# A minibinder for a response regulator's receiver domain

A phenylalanine on one of the target's helices sat in the middle of this binding site, ringed by side chains from the binder. The target was a response regulator with a CheY-like receiver domain and a winged-helix DNA-binding domain, though the sequence may cover only one domain.

The target sequence: MEAFEILLVEDNPGYVRLMTEALKEDNVPSNLSVVMDGIEALSFLRRENRYAYASLPDLILLDLNMPKKNGYEVLAEIKNDPDLRHIPVVVMTTSNTEEDILTCYDLNANCYIVKPIDLDRFMGTVRSVVNFWFGVVKLMKSK

The starting binder, 67 residues long: HRLVPEGDYLQKDLLAMLRNDDALLVRRADFDDDGIPQQIIFVDDYGNRYSAYRISEKTFRVELLPQ

In silico complex, binder last:
């Protein structure tokens, strides 16, 4: 019954609070780590600088629109790294265009969530996606 | 090793199979805005790719994908 590790890559404090609340009500225990941009996300995953003692996540929730390094670049670097590519990446974005969705799946995203205006529906979807990846699908625990 | 049989699965049976069979790896899951998986792409340890897509409220159809 060890807790699962989730990395949230999100620069909007409102969405960070919503995600924190959504995950507290989960039947599967989880720890949430938050980084605010793509450079910090990659430093976290590589255990560099202030993240030297971070646990690798079991799941990544990735916002595509971020300062400094965009989410598509982060996704590509994760999925091209043999040490990281096994970690499921759930992409979150406001875009619902077929082109953007296909681009994410061409980069090997594991799931795509469109951020709706309705915050309750968004939180329900996030819980269902997280419960699927942790509660239904077996994941290797990170060291 | 046996192929995953094509056909119709109750949602609970599909999800239990994916959870319990170490030879199956979920590659992709698309969700409806009601939080229910609409399509799941998974592979077996021989490299066969499968699509499980929702055909009704509680039933998925599993098909082997072409190479």
């Amino acid at each position: 019954m060890e807790a699962f590790e989730i990395l949230l890559v999100e620069d909007n404090p409102g969405y960070v609070r919503l995600m924190t609340e959504a995950l507290k009500e989960d039947n599967v225990p989880s720890n949430l780590s938050v980084v605010m941009d793509g450079i910090e996300a990659l430093s976290f995953l590589r255990r560099e600088n202030r993240y030297a003692y971070a646990s690798l996540p079991d799941l990544i929730l990735l916002d595509l629109n971020m300062p400094k390094k965009n989410g598509y670049e982060v996704l590509a670097e994760i999925k091209n790294d043999p040490d990281l590519r096994h970690i499921p990446v759930v992409v979150m974005t406001t875009s619902n265009t077929e082109e953007d969705i296909l681009t994410c799946y061409d980069l090997n995203a594991n799931c795509y969530i469109v951020k709706p205006i309705d915050l309750d529906r968004f939180m329900g979807t996030v819980r269902s996606v997280v419960n699927f990846w942790f509660g239904v699908v077996k994941l290797m625990k990170s060291k | 090793h046996r192929l995953v049989p094509e056909g119709d699965y109750l949602q609970k049976d599909l999800l239990a199979m994916l959870r319990n069979d170490d030879a199956l790896l979920v590659r992709r899951a698309d969700f409806d805005d009601d939080g229910i998986p609409q399509q799941i792409i998974f592979v077996d340890d021989y490299g066969n790719r499968y699509s499980a897509y929702r055909i009704s409220e509680k039933t998925f159809r599993v098909e082997l994908l072409p190479q």

All structures and binding effects here came from computer prediction, not from experiments at the bench.

That phenylalanine was Phe132. The binder's first helix lay against it and the target's Val136, while its second strand made backbone hydrogen bonds with the target's Asn110. Salt bridges reached the target's Arg121 and Lys138. Every change below was made in the binder and compared with the current lead, initially the starting design.

## Asp22→Asn/Phe31→Ile

We began with Asp22, in a loop, which formed the salt bridge with the target's Lys138, and Phe31, on the second strand, which rested on its Cys111, Val129 and Phe132. Predicted affinity decreased sharply. No reliable binding arrangement emerged. Isoleucine may have filled the ring's hydrophobic niche poorly, but the charge disappeared too, so the causes could not be separated.

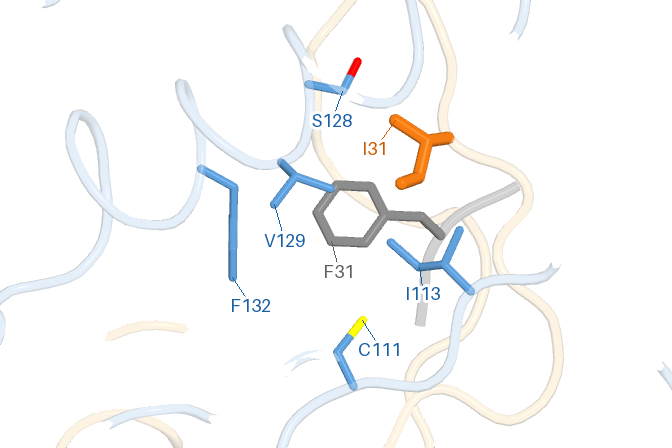
Phe31→Ile near the target's Cys111, Val129 and Phe132, with the old side chain gray, the new one orange and target residues blue. Each close-up shows one of several predicted models, with close polar atoms joined by dashes; only those that persist from model to model count as bonds in the text.

## Arg28→Lys/Ile40→Val

Arg28, on the second strand, lay against the target's Tyr105, and Ile40, on the third, against its Phe132. This mutant was inferior by the score. Its placement on the target was uncertain. Both replacements were conservative but smaller, perhaps leaving the aromatic rings less well covered.

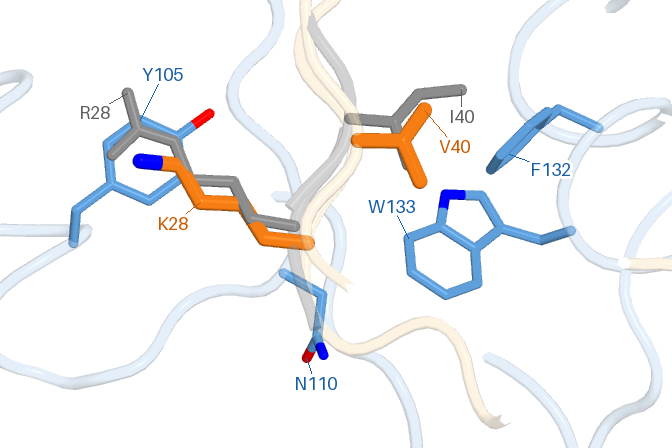
Arg28→Lys/Ile40→Val with the target's Tyr105 and Phe132.

## Ala23→Gly/Ile40→Leu

Ala23 sat in a loop without lasting target contact, while Ile40 touched the target's Phe132. The pair was predicted to boost binding and became the current lead. Leu40 kept that packing, and Gly23 remained out of contact. Elsewhere, the binder's Asp34 took over the Arg121 salt bridge from Asp33, whose backbone now bonded to the target's Thr125. A subtle repositioning may have helped, though neither change was tested alone.

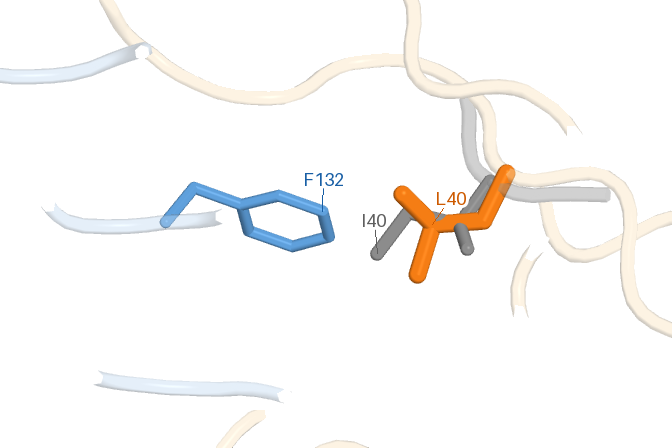
Ile40→Leu beside the target's Phe132.

## Asp22→Glu/Val26→Gly

Asp22 paired with the target's Lys138, and Val26, on the second strand, nestled among its Phe132, Trp133 and Val137. Here the score judged the mutant far inferior. Glu22 found no stable partner, and Gly26 only grazed the target's Asn110 and Trp133. Glycine probably left a hydrophobic hollow and loosened the strand, although the lost salt bridge may have contributed.

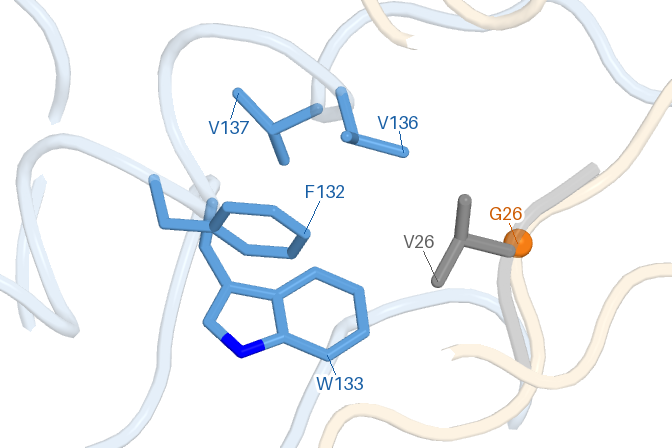
Val26→Gly among the target's Phe132, Trp133, Val136 and Val137.

## Ala29→His

Ala29, on the second strand, bonded backbone to backbone with the target's Asn110 and tucked its methyl group against Phe132 and Trp133. Histidine was predicted to diminish binding greatly. The complex could no longer be modelled with confidence. Most likely, the ring was too bulky for a spot where the two backbones came so close.

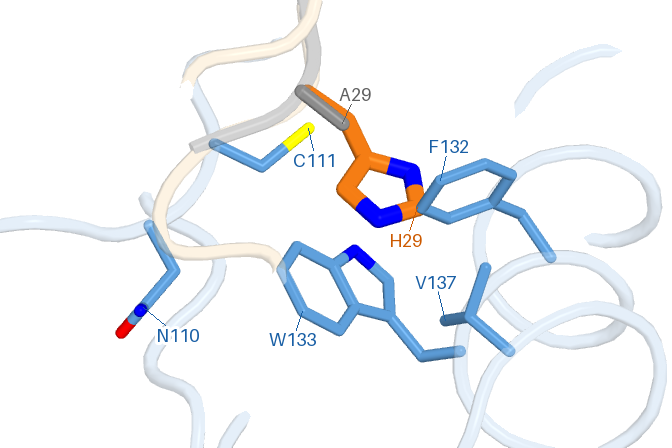
Ala29→His, laid onto the earlier pose, near the target's Asn110, Phe132 and Trp133.

## Asp21→Pro/Gly35→Ala

These loop residues made only glancing contacts, Asp21 with the target's Lys138 and Gly35 with its Thr125 and Ser128. Predicted affinity decreased steeply. The mutant had no convincing docked position. Proline restricts the backbone and alanine adds bulk where glycine has none, so either could have distorted a loop.

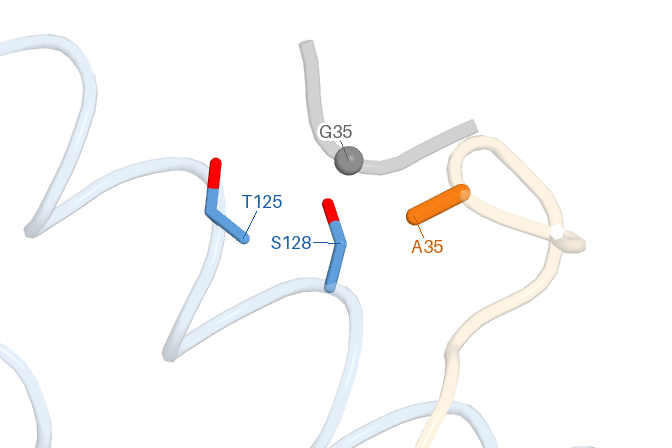
Gly35→Ala, laid onto the earlier pose, beside the target's Thr125 and Ser128.

## His1→Pro/Leu25→Asp

His1, at the binder's tip, had no regular partner, whereas Leu25, on the second strand, leaned on the target's Met140. Predicted affinity was essentially unchanged, and the current lead stayed. Neither new residue held on to the target, suggesting that the methionine contact was dispensable.

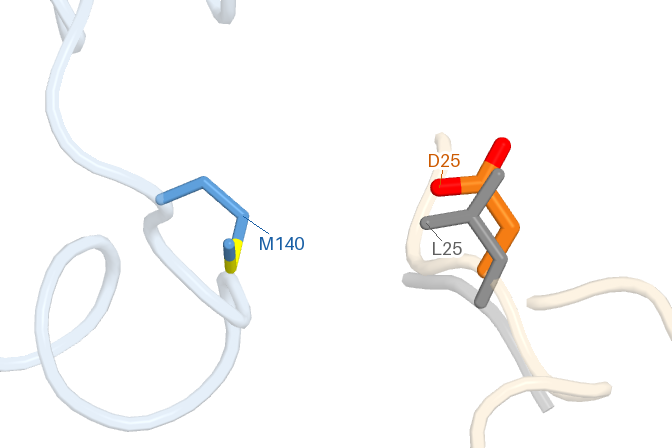
Leu25→Asp near the target's Met140.

## Asp21→Asn/Asp30→Arg

Asp21 brushed the target's Lys138, and Asp30, on the second strand, hydrogen-bonded to its Tyr105. By the score this was a tie, so the changes were not kept. Both contacts vanished, as did the binder's Arg19 packing on Val136. Such polar contacts may have added little because water competes for them.

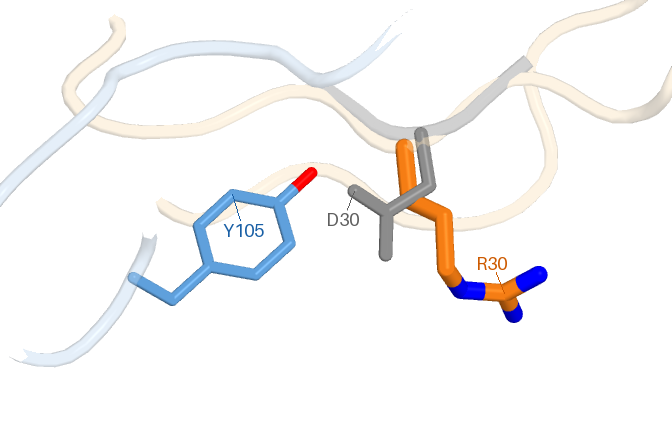
Asp30→Arg near the target's Tyr105.

## Leu18→Met/Leu40→Lys

Leu18, in the first helix, skimmed the target's Val137 and Lys138, while Leu40 pressed on its Phe132. The combination was predicted to diminish binding severely. No dependable complex was found. Placing a charge in the hydrophobic cluster seemed the likelier cause, although methionine was never tried separately.

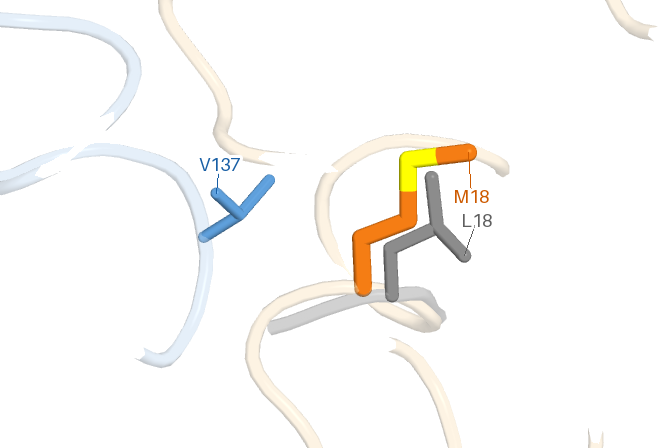
Leu18→Met, laid onto the earlier pose, near the target's Val137.

## Arg27→Ile

Arg27, on the second strand, hydrogen-bonded through its backbone to the target's Asn110. Isoleucine left predicted affinity about level and was not adopted. The bond survived, and the binder's Asp30 gained packing against Tyr105. The main chain apparently did the work here, and isoleucine suits a strand.

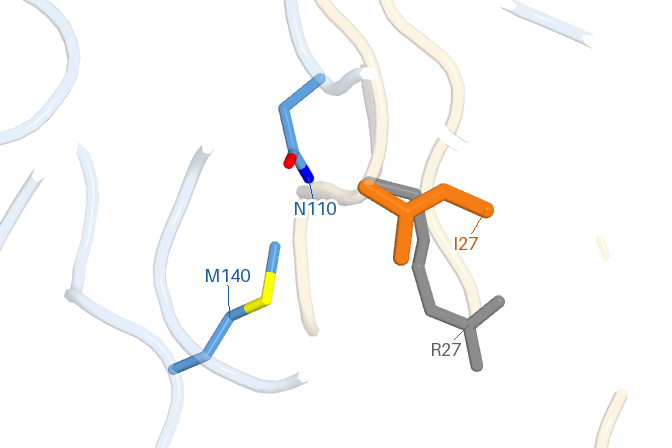
Arg27→Ile with the target's Asn110 and Met140.

## Pro37→Leu

Pro37, in a loop, had touched the target's Phe132 at the start but no longer did so steadily in the current lead. With leucine, predicted affinity increased, and this change was carried forward. Leu37 reached Phe132, plausibly because its longer hydrophobic side chain spanned the gap. The binder's Leu15 and Arg19 also shifted from the target's Val136 to Phe132 and Gly135, respectively.

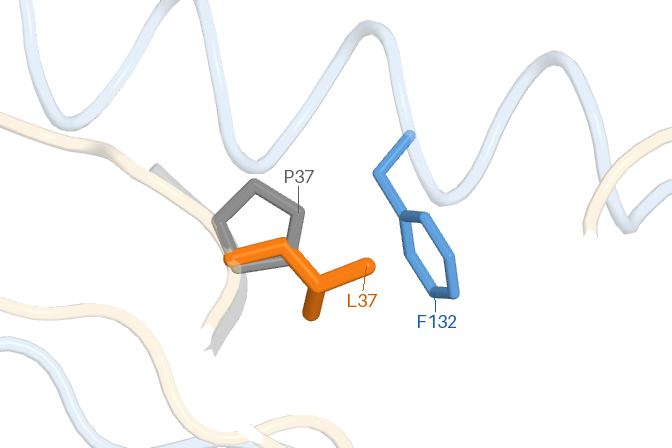
Pro37→Leu beside the target's Phe132.

## Asp22→Pro/Leu40→Ile

By now Asp22 made only faint contact with the target's Lys138, and Leu40 still lay on its Phe132. The mutant was superior by the score and became the current lead. The restored Ile40 packed on Phe132, Pro22 had no steady partner, and the binder's Phe31 gained contact with Ser128. Proline may have stiffened its loop, or isoleucine may have suited the strand beside the new Leu37. Either way, the Lys138 salt bridge appeared unnecessary.

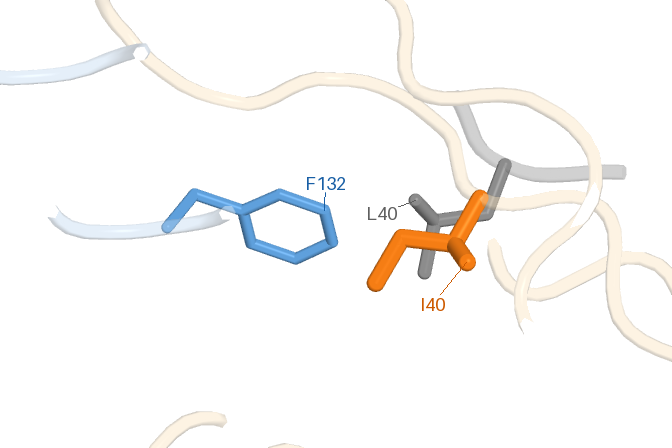
Leu40→Ile against the target's Phe132.

## Leu24→His

Leu24, on the second strand, had no persistent contact with the target. Histidine there was predicted to diminish binding. It also stayed out of contact, while the binder's Pro22 picked up the target's Leu139. The contacts did not explain the loss; perhaps leucine supported the binder's own fold.

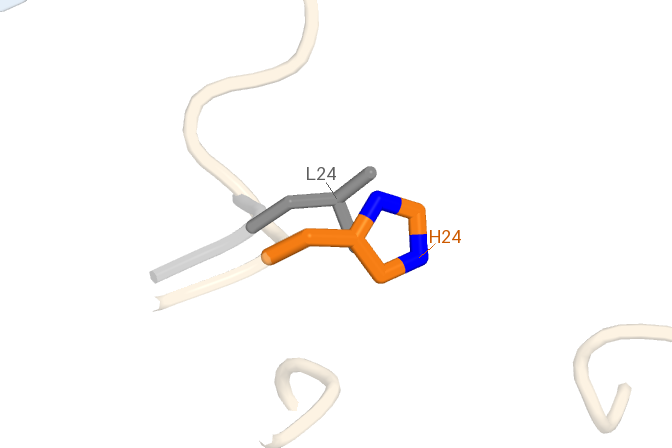
Leu24→His, with no target residue close enough to be drawn.

## Arg27→Tyr/Arg28→Phe

Arg27 supplied a backbone bond to the target's Asn110, and Arg28 covered its Tyr105. A large decrease in predicted affinity followed. Tyr27 kept its backbone bond and added a hydrogen bond to the target's Asn108, while Phe28 spread across Tyr105, Asn110 and Tyr112. However, the binder's Asp30 lost its bond to Tyr105, and Asp33 lost a backbone bond to Arg121. The rings may have won local contacts by disturbing the wider fit.

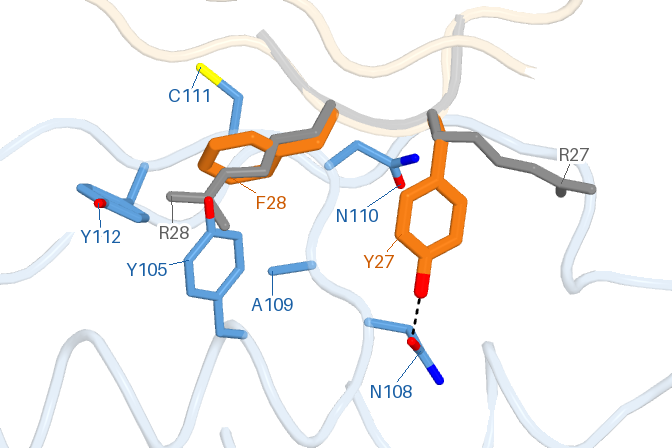
Arg27→Tyr/Arg28→Phe near the target's Tyr105, Asn108, Asn110 and Tyr112.

## Leu18→Arg/Leu24→Thr

Leu18 just reached the target's Val136, and Leu24 had no regular partner there. The score rated this mutant inferior. Arg18 grazed the target's Val136 and Leu139, Thr24 remained unengaged, and the binder's Phe31 lost Ser128. As with histidine, a more polar residue at position 24 might have weakened the fold, though Arg18 could have shared the blame.

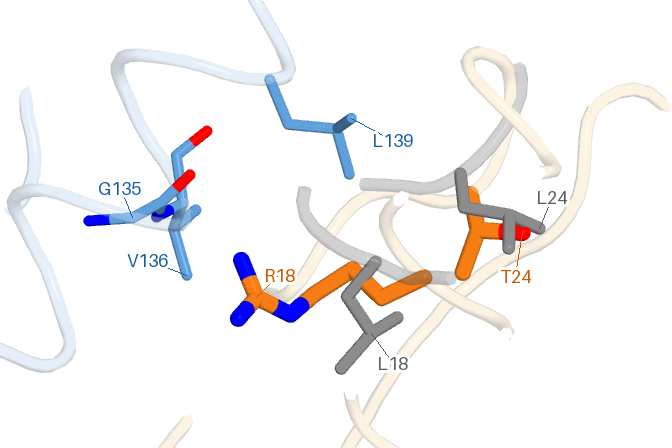
Leu18→Arg/Leu24→Thr with the target's Gly135, Val136 and Leu139.

## Arg27→Asn/Gly35→Ile

Both original residues made backbone hydrogen bonds, Arg27 to the target's Asn110 and Gly35 to its Ser128. These changes were predicted to diminish binding drastically. The binder's position became unreliable. Both mutants that gave position 35 a side chain had now fared badly, hinting that this loop needed glycine, although each carried another change.

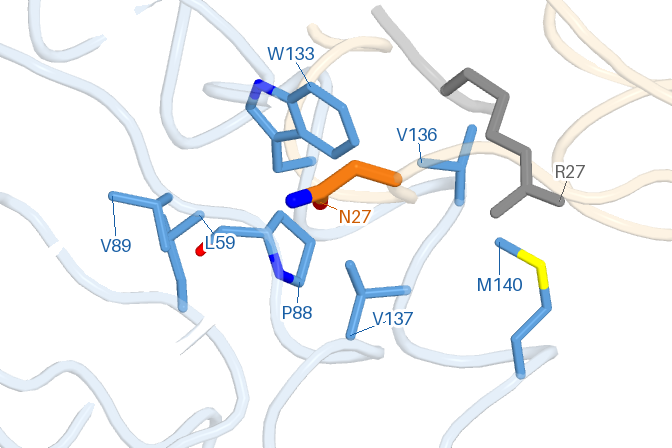
Arg27→Asn, laid onto the earlier pose, with target residues including Trp133, Val137 and Met140.

## Arg19→Lys/Ala29→Gly

Arg19, in the first helix, rested on the target's Gly135, while Ala29 bonded to its Asn110 and touched Phe132 and Trp133. Predicted affinity decreased. Gly29 preserved the backbone bond but lost both aromatic contacts. Lys19 moved to the target's Val136, as did the binder's Leu15, which left Phe132. The missing methyl group was a plausible cause, though not isolated from the lysine.

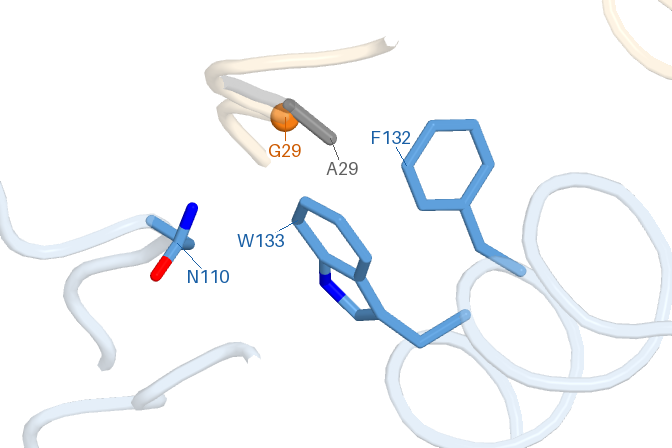
Ala29→Gly beside the target's Asn110, Phe132 and Trp133.

## What this target wants from a binder

The best design carried Asp22→Pro/Ala23→Gly/Pro37→Leu, with position 40 back at isoleucine. It was far superior to the start by the score, and its interface was predicted with confidence.

The final sequence: HRLVPEGDYLQKDLLAMLRNDPGLLVRRADFDDDGILQQIIFVDDYGNRYSAYRISEKTFRVELLPQ

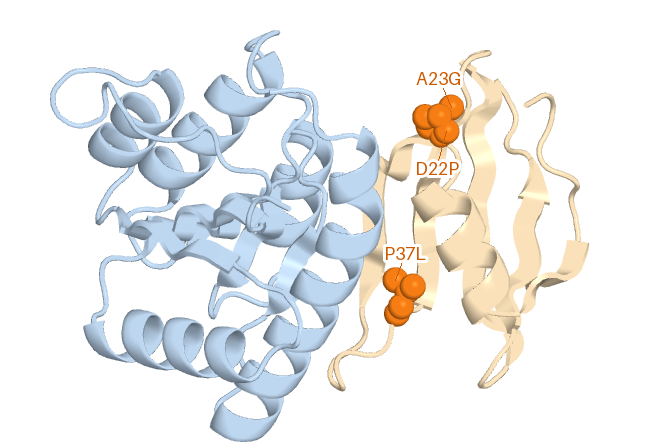
The final complex, with the target pale blue, the binder pale orange and side chains that differ from the start as orange spheres.

Above all, the predictions favored a hydrophobic collar around the target's Phe132, built from the binder's Leu15, Val26, Ala29, Phe31, Leu37 and Ile40. Leucine at 37 was the only change that raised predicted affinity when tested alone. Position 29 appeared to need alanine's small methyl group. Designs fared best with valine at 26, phenylalanine at 31 and isoleucine or leucine at 40, although that evidence came from paired changes.

Around this collar, the predictions favored backbone bonds from binder positions 27 and 29 to the target's Asn110, arginine at 28 against Tyr105, glycine at 35 beside Ser128, and leucine at 24, away from the interface. The best design also paired its Asp34 with the target's Arg121, whereas side-chain contacts with Lys138 and Met140 seemed expendable.

The models argued against putting a charge in the collar or shrinking its side chains, crowding positions 29 or 35, and placing aromatic rings at 27 and 28 together, even when those rings made new contacts.